The binder covered a patch of a DUF995 domain-containing protein from Labrenzia sp. 011, made up of several strands, a turn between two of them and a short helix. This surface mixed exposed hydrophobic side chains with polar and charged groups.

Target: MKNGILFSACVAISIAMFPQASSAASYKKLVSQGYKTSKLTRSRSGSMGWFVSGRDKKYFCKMRGGSVYIGGGKMGIYTSAGRLIPIDRDAYHSKQGVKKTDAPQLKDLKAGRPRPQDVGACSFAG

Starting binder: MVKASDFKSMEEGEKAVRERLEAGKYTNPITRESAKLFLEYAKEEKDYKIDPNLFFALIKILLAA

Folding the sequences together gives this model.
């Protein structure tokens, strides 16, 4: 029997198929559960980030790469190897067009006080 | 005058920065340090990797100075 009903838009929202964030646990969730953030450190793979430790679990949360404010009229850019290149802040903003308020302060990152948006992926570390 | 938009490869940008550094073109001490570290890290990394937008910003600063 040929019927004229062509349903190509029966999109069942299968949210349950989204991977759970167990291996990508968000930094915000870990902190809300009482996890403590280390000082900024380098993993063995060379990534900058923080150990975020709870009672019996530890994660390594990567720093979101990019620019940071480092004081003294300077910005810093992290390379893929986690190295910092200082740049004149006024020159950076005039040449790049980036909003001046979008970058974190390096001293806050170093002290283990990143904002959730400053933190990238978290992976189980022990 | 060399601009970042004129480069066809990372190597051309590195060469231009090195030539300017060696010629003493970087009188701003922050920018001179930027150039030195850029060249040092590029030398240490087989595939020097910076976010492309940040790379262009850095090159624009280094070549405009």
């Amino acid at each position: 029997m040929k019927n004229g009903i062509l349903f190509s838009a029966c999109v069942a929202i299968s949210i349950a198929m989204f991977p759970q964030a167990s291996s990508a646990a968000s930094y915000k969730k870990l902190v809300s559960q009482g996890y403590k953030t280390s000082k900024l450190t380098r993993s063995r793979s060379g990534s900058m980030g923080w150990f975020v430790s709870g009672r019996d679990k530890k994660y390594f949360c990567k720093m979101r790469g990019g620019s940071v404010y480092i004081g003294g009229g300077k910005m810093g850019i992290y390379t893929s190897a986690g190295r910092l290149i200082p740049i004149d802040r006024d020159a950076y903003h005039s040449k790049q067009g980036v909003k001046k308020t979008d970058a974190p302060q390096l001293k806050d990152l170093k002290a283990g006080r990143p904002r959730p948006q400053d933190v990238g992926a978290c992976s189980f570390a022990g | 005058m060399v601009k970042a938009s004129d480069f066809k490869s990372m190597e051309e940008g590195e060469k231009a920065v090195r030539e300017r550094l060696e010629a003493g073109k970087y009188t701003n001490p922050i920018t001179r340090e930027s150039a030195k570290l850029f060249l040092e890290y590029a030398k240490e990394e087989k595939d020097y990797k910076i976010d492309p937008n940040l790379f262009f910003a850095l090159i624009k600063i280094l070549l405009a100075a």

All structures and outcomes here were computed, with each mutation's effect inferred from prediction rather than measured.

Mutations always refer to the binder. Residues numbered above 65 belong to the target, and lower numbers belong to the binder unless stated otherwise. At the start, binder helix 2 lay along the target strand from R83 to D88, helix 3 met the turn from T79 to A81, and helix 4 reached across I77, I85 and I87 to the target's helix.

## Variant 1: F38L

F38L, in helix 2, was predicted to boost binding. Phenylalanine had only grazed the target's I85, whereas leucine packed against it, and D47 gained a backbone hydrogen bond to S80. The smaller, branched side chain probably fitted I85 more comfortably than a flat ring. L38 was carried forward.

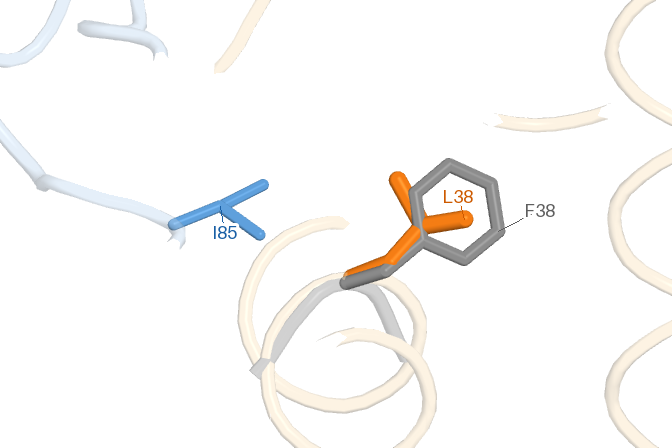
F38L beside target I85, with the old side chain in gray, the new one in orange and target residues in blue. Throughout, dashed lines are the polar contacts of just the one model drawn; only those that persist from model to model count as bonds in the text.

## Variant 2: D47Y

Predicted binding diminished with D47Y in helix 3. The backbone hydrogen bond from position 47 to S80 disappeared, tyrosine found no lasting contact, and neighboring Y48 came off T79. The bulky ring may have unsettled this stretch beside the target's turn. D47 stayed.

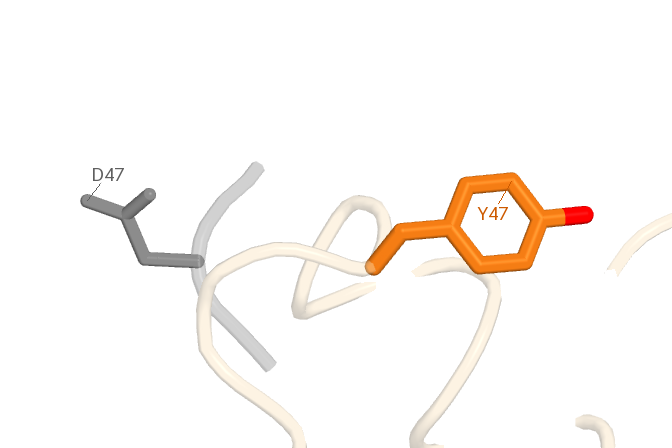
D47Y, with the old binder overlaid on the new pose and no target residue near enough to draw.

## Variant 3: Y48F

Removing a hydroxyl in helix 3 with Y48F was predicted to boost binding. Both rings packed against T79, and L54 regained a contact with Y92. The hydroxyl had made no hydrogen bond to the target, so a plain hydrophobic ring may have been easier to accommodate. This became the best design so far.

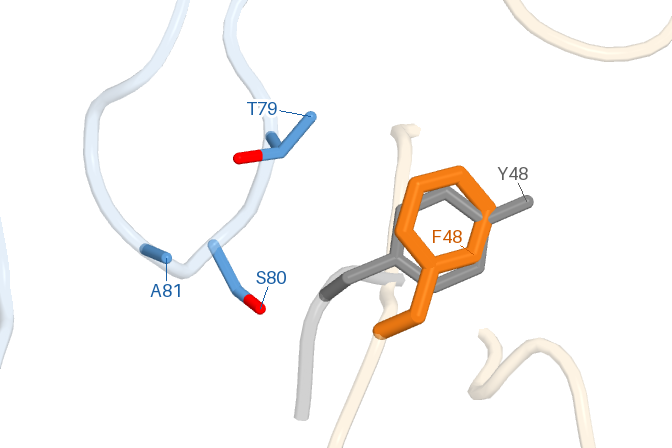
Y48F with target T79, S80 and A81.

## Variant 4: E45Q, L58K, I61M

Together, E45Q, L58K and I61M were predicted to diminish binding sharply, and the complex could not be modelled reliably. In helix 3, E45 had formed a salt bridge with R83 and a hydrogen bond to T79. In helix 4, L58 had rested on I85 and I87, and I61 on A91, Y92 and K95. Putting a charge against two isoleucines was a plausible cause, though the mutations could not be separated. All were discarded.

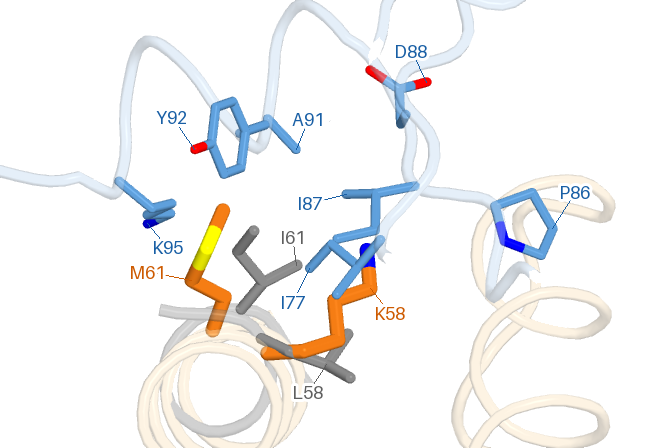
I61M and L58K, overlaid on the earlier design's pose, near target I77, I87, Y92 and K95.

## Variant 5: L37W, L54N, I61E

Combining L37W, L54N and I61E also greatly diminished predicted binding, leaving no trustworthy placement of the binder. L37 in helix 2 had covered P86, L54 in helix 4 had lain over G66, S67, I77 and Y92, and I61 had met the target's helix. One hydrophobic contact residue grew much larger and two turned polar, any of which could have spoiled the packing. None was kept.

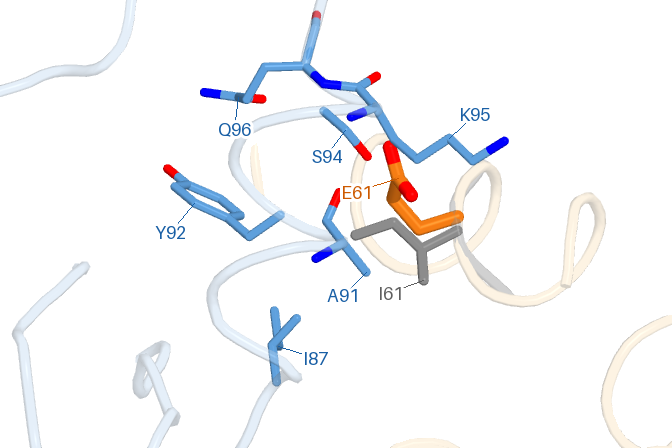
I61E, overlaid on the earlier design's pose, near target I87, A91, Y92 and K95.

## Variant 6: A57Q

A57Q, in helix 4, left predicted binding essentially unchanged. Alanine had only brushed Y92 and Q96. The longer glutamine packed against Q96, but L54 lost Y92, so the gain and loss may have cancelled. A57 was retained.

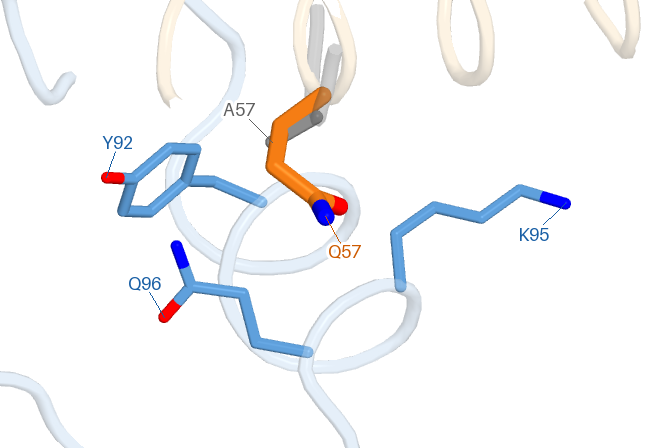
A57Q with target Y92, K95 and Q96.

## Variant 7: E33M

A large drop in binding was predicted for E33M in helix 2. Glutamate had packed against P86, which methionine hardly reached. Farther away, E44 lost its salt bridge with R83, and E45 lost T79 and A81. A more hydrophobic side chain thus brought no better packing, though why the distant contacts suffered was unclear. E33 stayed.

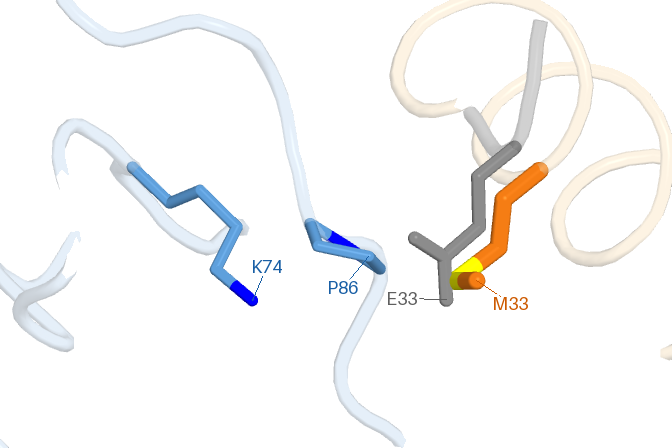
E33M with target K74 and P86.

## Variant 8: Y41W

Enlarging the helix 2 ring with Y41W was predicted to diminish binding substantially. Tyrosine had packed against R83 and I85 and hydrogen-bonded to the backbone of L84. Tryptophan kept I85 and reached T79, but gave up R83 and that bond. Although L37 gained I85, L38 lost it, and the hydrogen bonds from N28 to D88 and E45 to T79 broke. Tyrosine's shape and hydroxyl apparently suited the strand better, and it was kept.

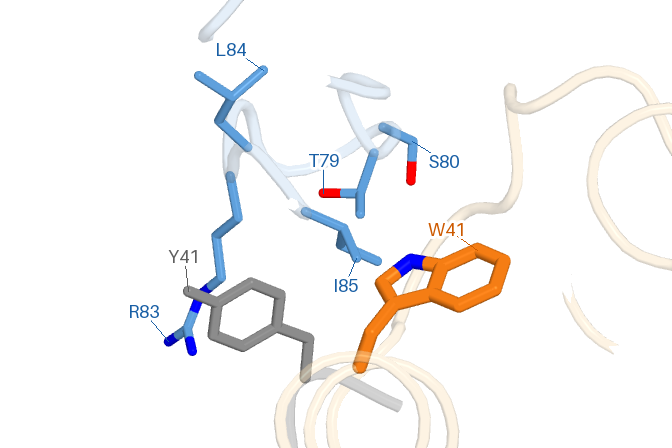
Y41W with target T79, R83, L84 and I85.

## Variant 9: F48H

With F48H, predicted binding diminished steeply. Histidine touched A81 and R83 as well as T79, yet the rest of the interface shifted as it had with Y41W: L37 replaced L38 on I85, and N28 and E45 lost their hydrogen bonds. The polar ring may have drawn helix 3 into a less favorable position, so extra local contact was no guarantee of improvement. F48 remained.

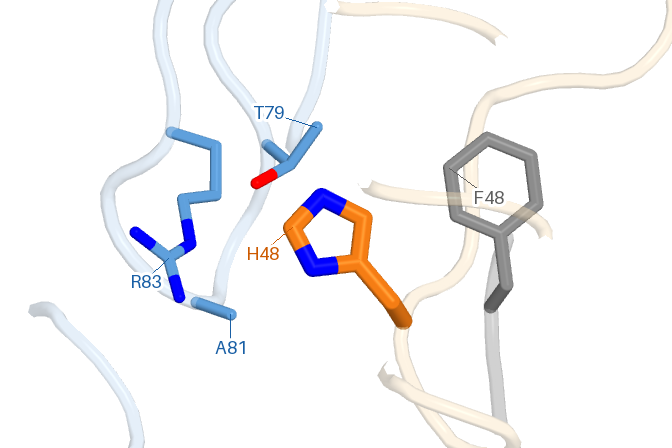
F48H near target T79, A81 and R83, with the old binder overlaid on the new pose.

## Variant 10: T27K, I50K, I61Y

The trio T27K, I50K and I61Y was predicted to boost binding. Loop position 27 made no lasting target contact with either side chain. In helix 3, I50 had packed on T79, whereas lysine only skimmed the target's S45, G46, S47 and S80. Y61 kept isoleucine's contacts with Y92 and K95 and exchanged A91 for I87.

The binder also shifted on the target. D47 formed a salt bridge with R83, D51 settled on T79, and L37 moved from P86 to I85, while L38 left I85 and E45 lost its hydrogen bond to T79. The gain could have come from the new ring, the new seating or both. All three mutations entered the best design so far.

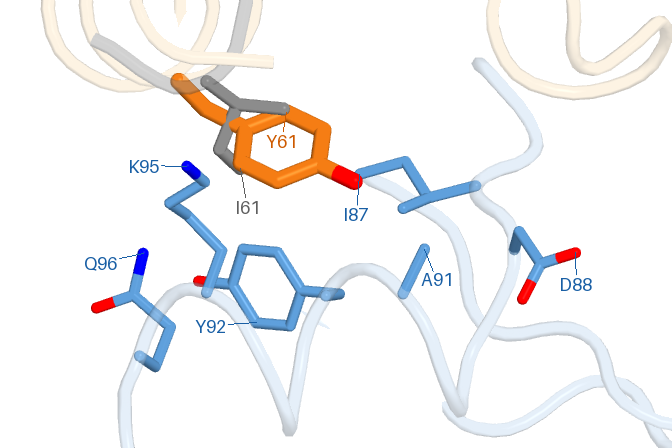
I61Y near target I87, A91, Y92 and K95, with the old binder overlaid on the new pose.

## Variant 11: K49P

K49P, in helix 3, was predicted to diminish binding. Neither residue held a steady contact with the target, but nearby D51 lost its packing on T79 and its hydrogen bonds to S80, while L37 regained P86. Proline restricts the backbone and lacks an amide hydrogen, so it may have distorted the segment that positioned D51. K49 was kept.

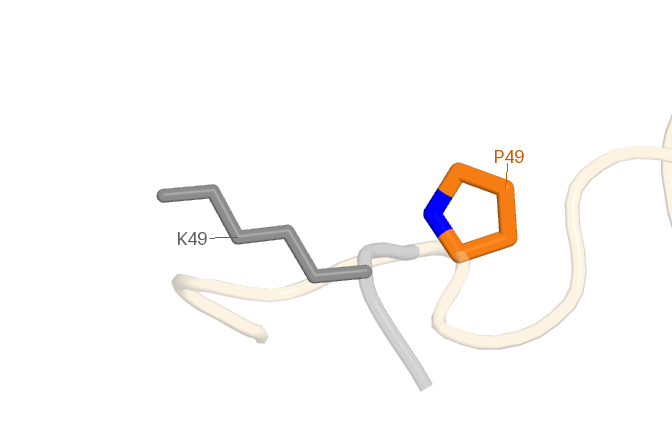
K49P, with the old binder overlaid on the new pose and no target residue within drawing range.

## Variant 12: S34A, D47K, A64D

Predicted binding fell heavily when S34A, D47K and A64D were combined. In helix 2, alanine could not replace serine's hydrogen bond to the P86 backbone. K47 lost the salt bridge with R83, as expected of like charges. At the end of helix 4, A64 had packed against K95 and bonded to it through its backbone, whereas aspartate scarcely met it despite the opposite charge. D51 also left T79 and S80. With so many losses, no single mutation could be blamed, and the set was dropped.

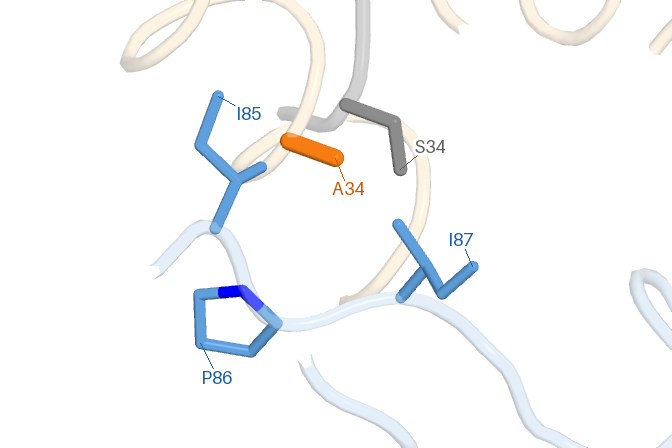
S34A with target I85, P86 and I87.

## Variant 13: Y41Q, D47W, A64E

Y41Q, D47W and A64E together were predicted to diminish binding severely, and no dependable arrangement of the complex emerged. They removed the ring lying on R83 and I85, the carboxylate paired with R83, and the small side chain against K95. Losing both of those partners of R83 may have been costly, though their roles were not isolated. The best design so far stood.

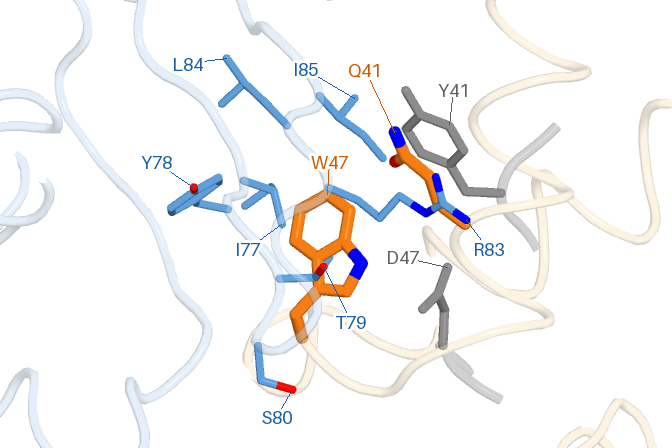
D47W and Y41Q, overlaid on the earlier design's pose, near target T79, S80, R83 and I85.

## Variant 14: A57L

Introducing A57L diminished predicted binding. Neither alanine nor leucine made a persistent target contact, but L54 came away from the target's G65 and G66, and L37 slid from I85 to P86. Since glutamine had been tolerated here in the earlier pose, size alone was an unconvincing explanation, and the cause remained uncertain. Alanine stayed.

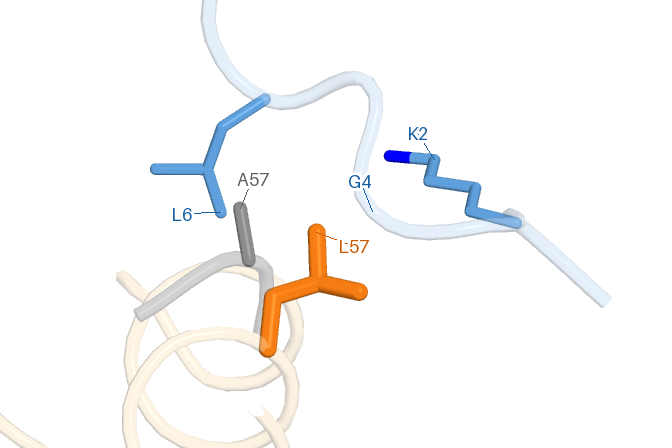
A57L with target K2, G4 and L6.

## Variant 15: D51W, F55D, L58A

A much weaker interaction was predicted for D51W, F55D and L58A together. In the loop before helix 4, W51 gave up aspartate's hydrogen bonds to S80 and reached the target's S45 and G46. D55 took over those bonds and kept the T79 contact that phenylalanine had made. A58 touched I77 but no longer covered I85 and I87. The binder shifted, and D47 lost its salt bridge with R83. Restoring the bonds to S80 apparently could not offset the other changes, and none of the mutations was adopted.

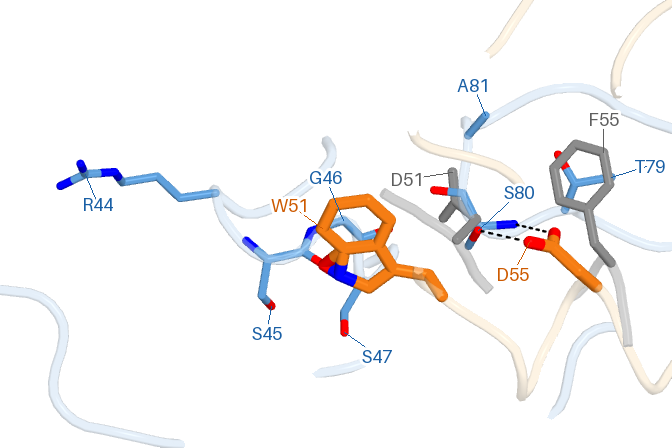
D51W and F55D near target S45, G46, T79 and S80, with the old binder overlaid on the new pose.

## Variant 16: F48Y

Restoring the original tyrosine with F48Y was predicted to diminish binding. In this pose neither ring held a steady target contact. L54 moved from the target's G65 and G66 to T79, L37 traded I85 for P86, and E33 also met P86. Phenylalanine was again preferred, perhaps because it influenced how the binder's helices sat together, and it was retained.

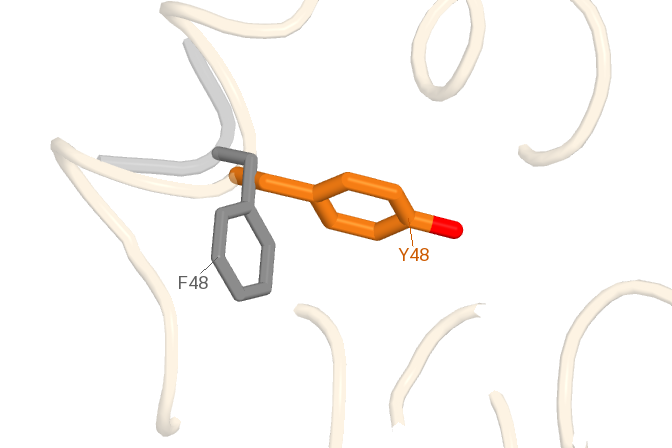
F48Y, with the old binder overlaid on the new pose and no target residue close enough to show.

## Variant 17: M1Q

M1Q made no appreciable difference to predicted binding. The binder's first residue had no stable target contact in either form. Elsewhere, K50 gained the target's G46 and L54 gained T79, while I30 lost K74, and L58 and Y61 lost I87. Contacts could evidently vary without changing the outcome. M1 was left in place.

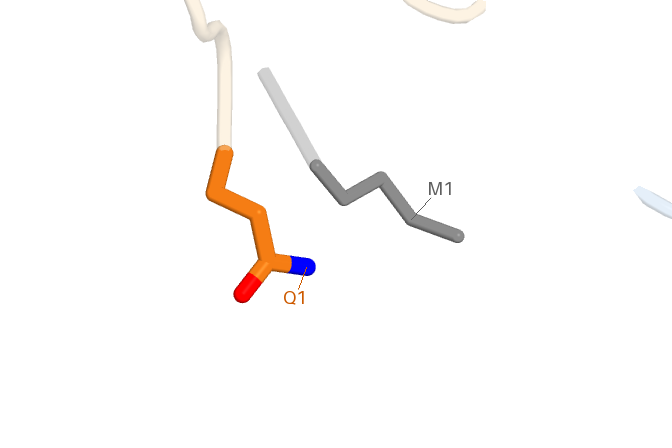
M1Q, with the old binder overlaid on the new pose and no target residue near enough to appear.

## Variant 18: Y61M

Replacing the helix 4 tyrosine through Y61M was predicted to diminish binding. Methionine kept I87 but lost Y92 and K95. E44 also lost its salt bridge with R83, while L37 gained P86. A broad ring probably spanned the target's strand and helix better than a flexible chain, so Y61 stayed.

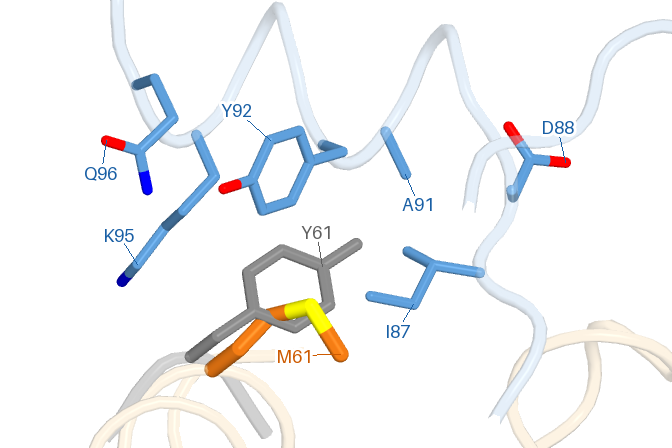
Y61M with target I87, Y92 and K95.

## What the predictions favor

The best design overall was variant 10, which carried T27K, F38L, Y48F, I50K and I61Y. It was predicted to bind far better than the starting binder, with a confidently modelled interface.

Final binder: MVKASDFKSMEEGEKAVRERLEAGKYKNPITRESAKLLLEYAKEEKDFKKDPNLFFALIKYLLAA

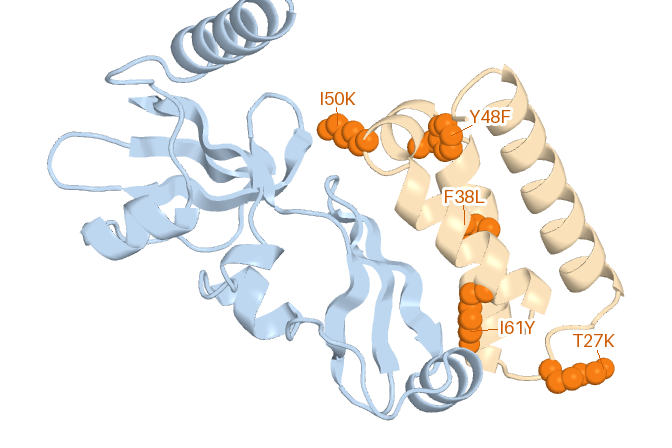
The final complex, with the target in pale blue, the binder in pale orange and side chains that differ from the start as orange spheres.

The predictions favored hydrophobic cover for the target's I77, I85 and I87, supplied by I30, L37, L54 and L58, with F55 on T79. Tyrosine was preferred to tryptophan at 41, against R83 and I85, and to methionine at 61, against I87, Y92 and K95. Around this center, the favored design placed acidic E44 and D47 at R83, D51 at S80, N28 at D88, S34 at the P86 backbone and a small A64 against K95. Several of these were changed only in groups or not at all, so their individual importance remained uncertain.

Leucine at 38 and phenylalanine at 48 were also favored, although neither held a steady target contact in the final pose. The predictions argued against proline at 49, methionine at 33, leucine at 57, tyrosine at 47 and polar rings at 48. They also disfavored combinations that removed the acidic partners of R83 or replaced the leucines of helix 4 with polar, charged or much smaller side chains.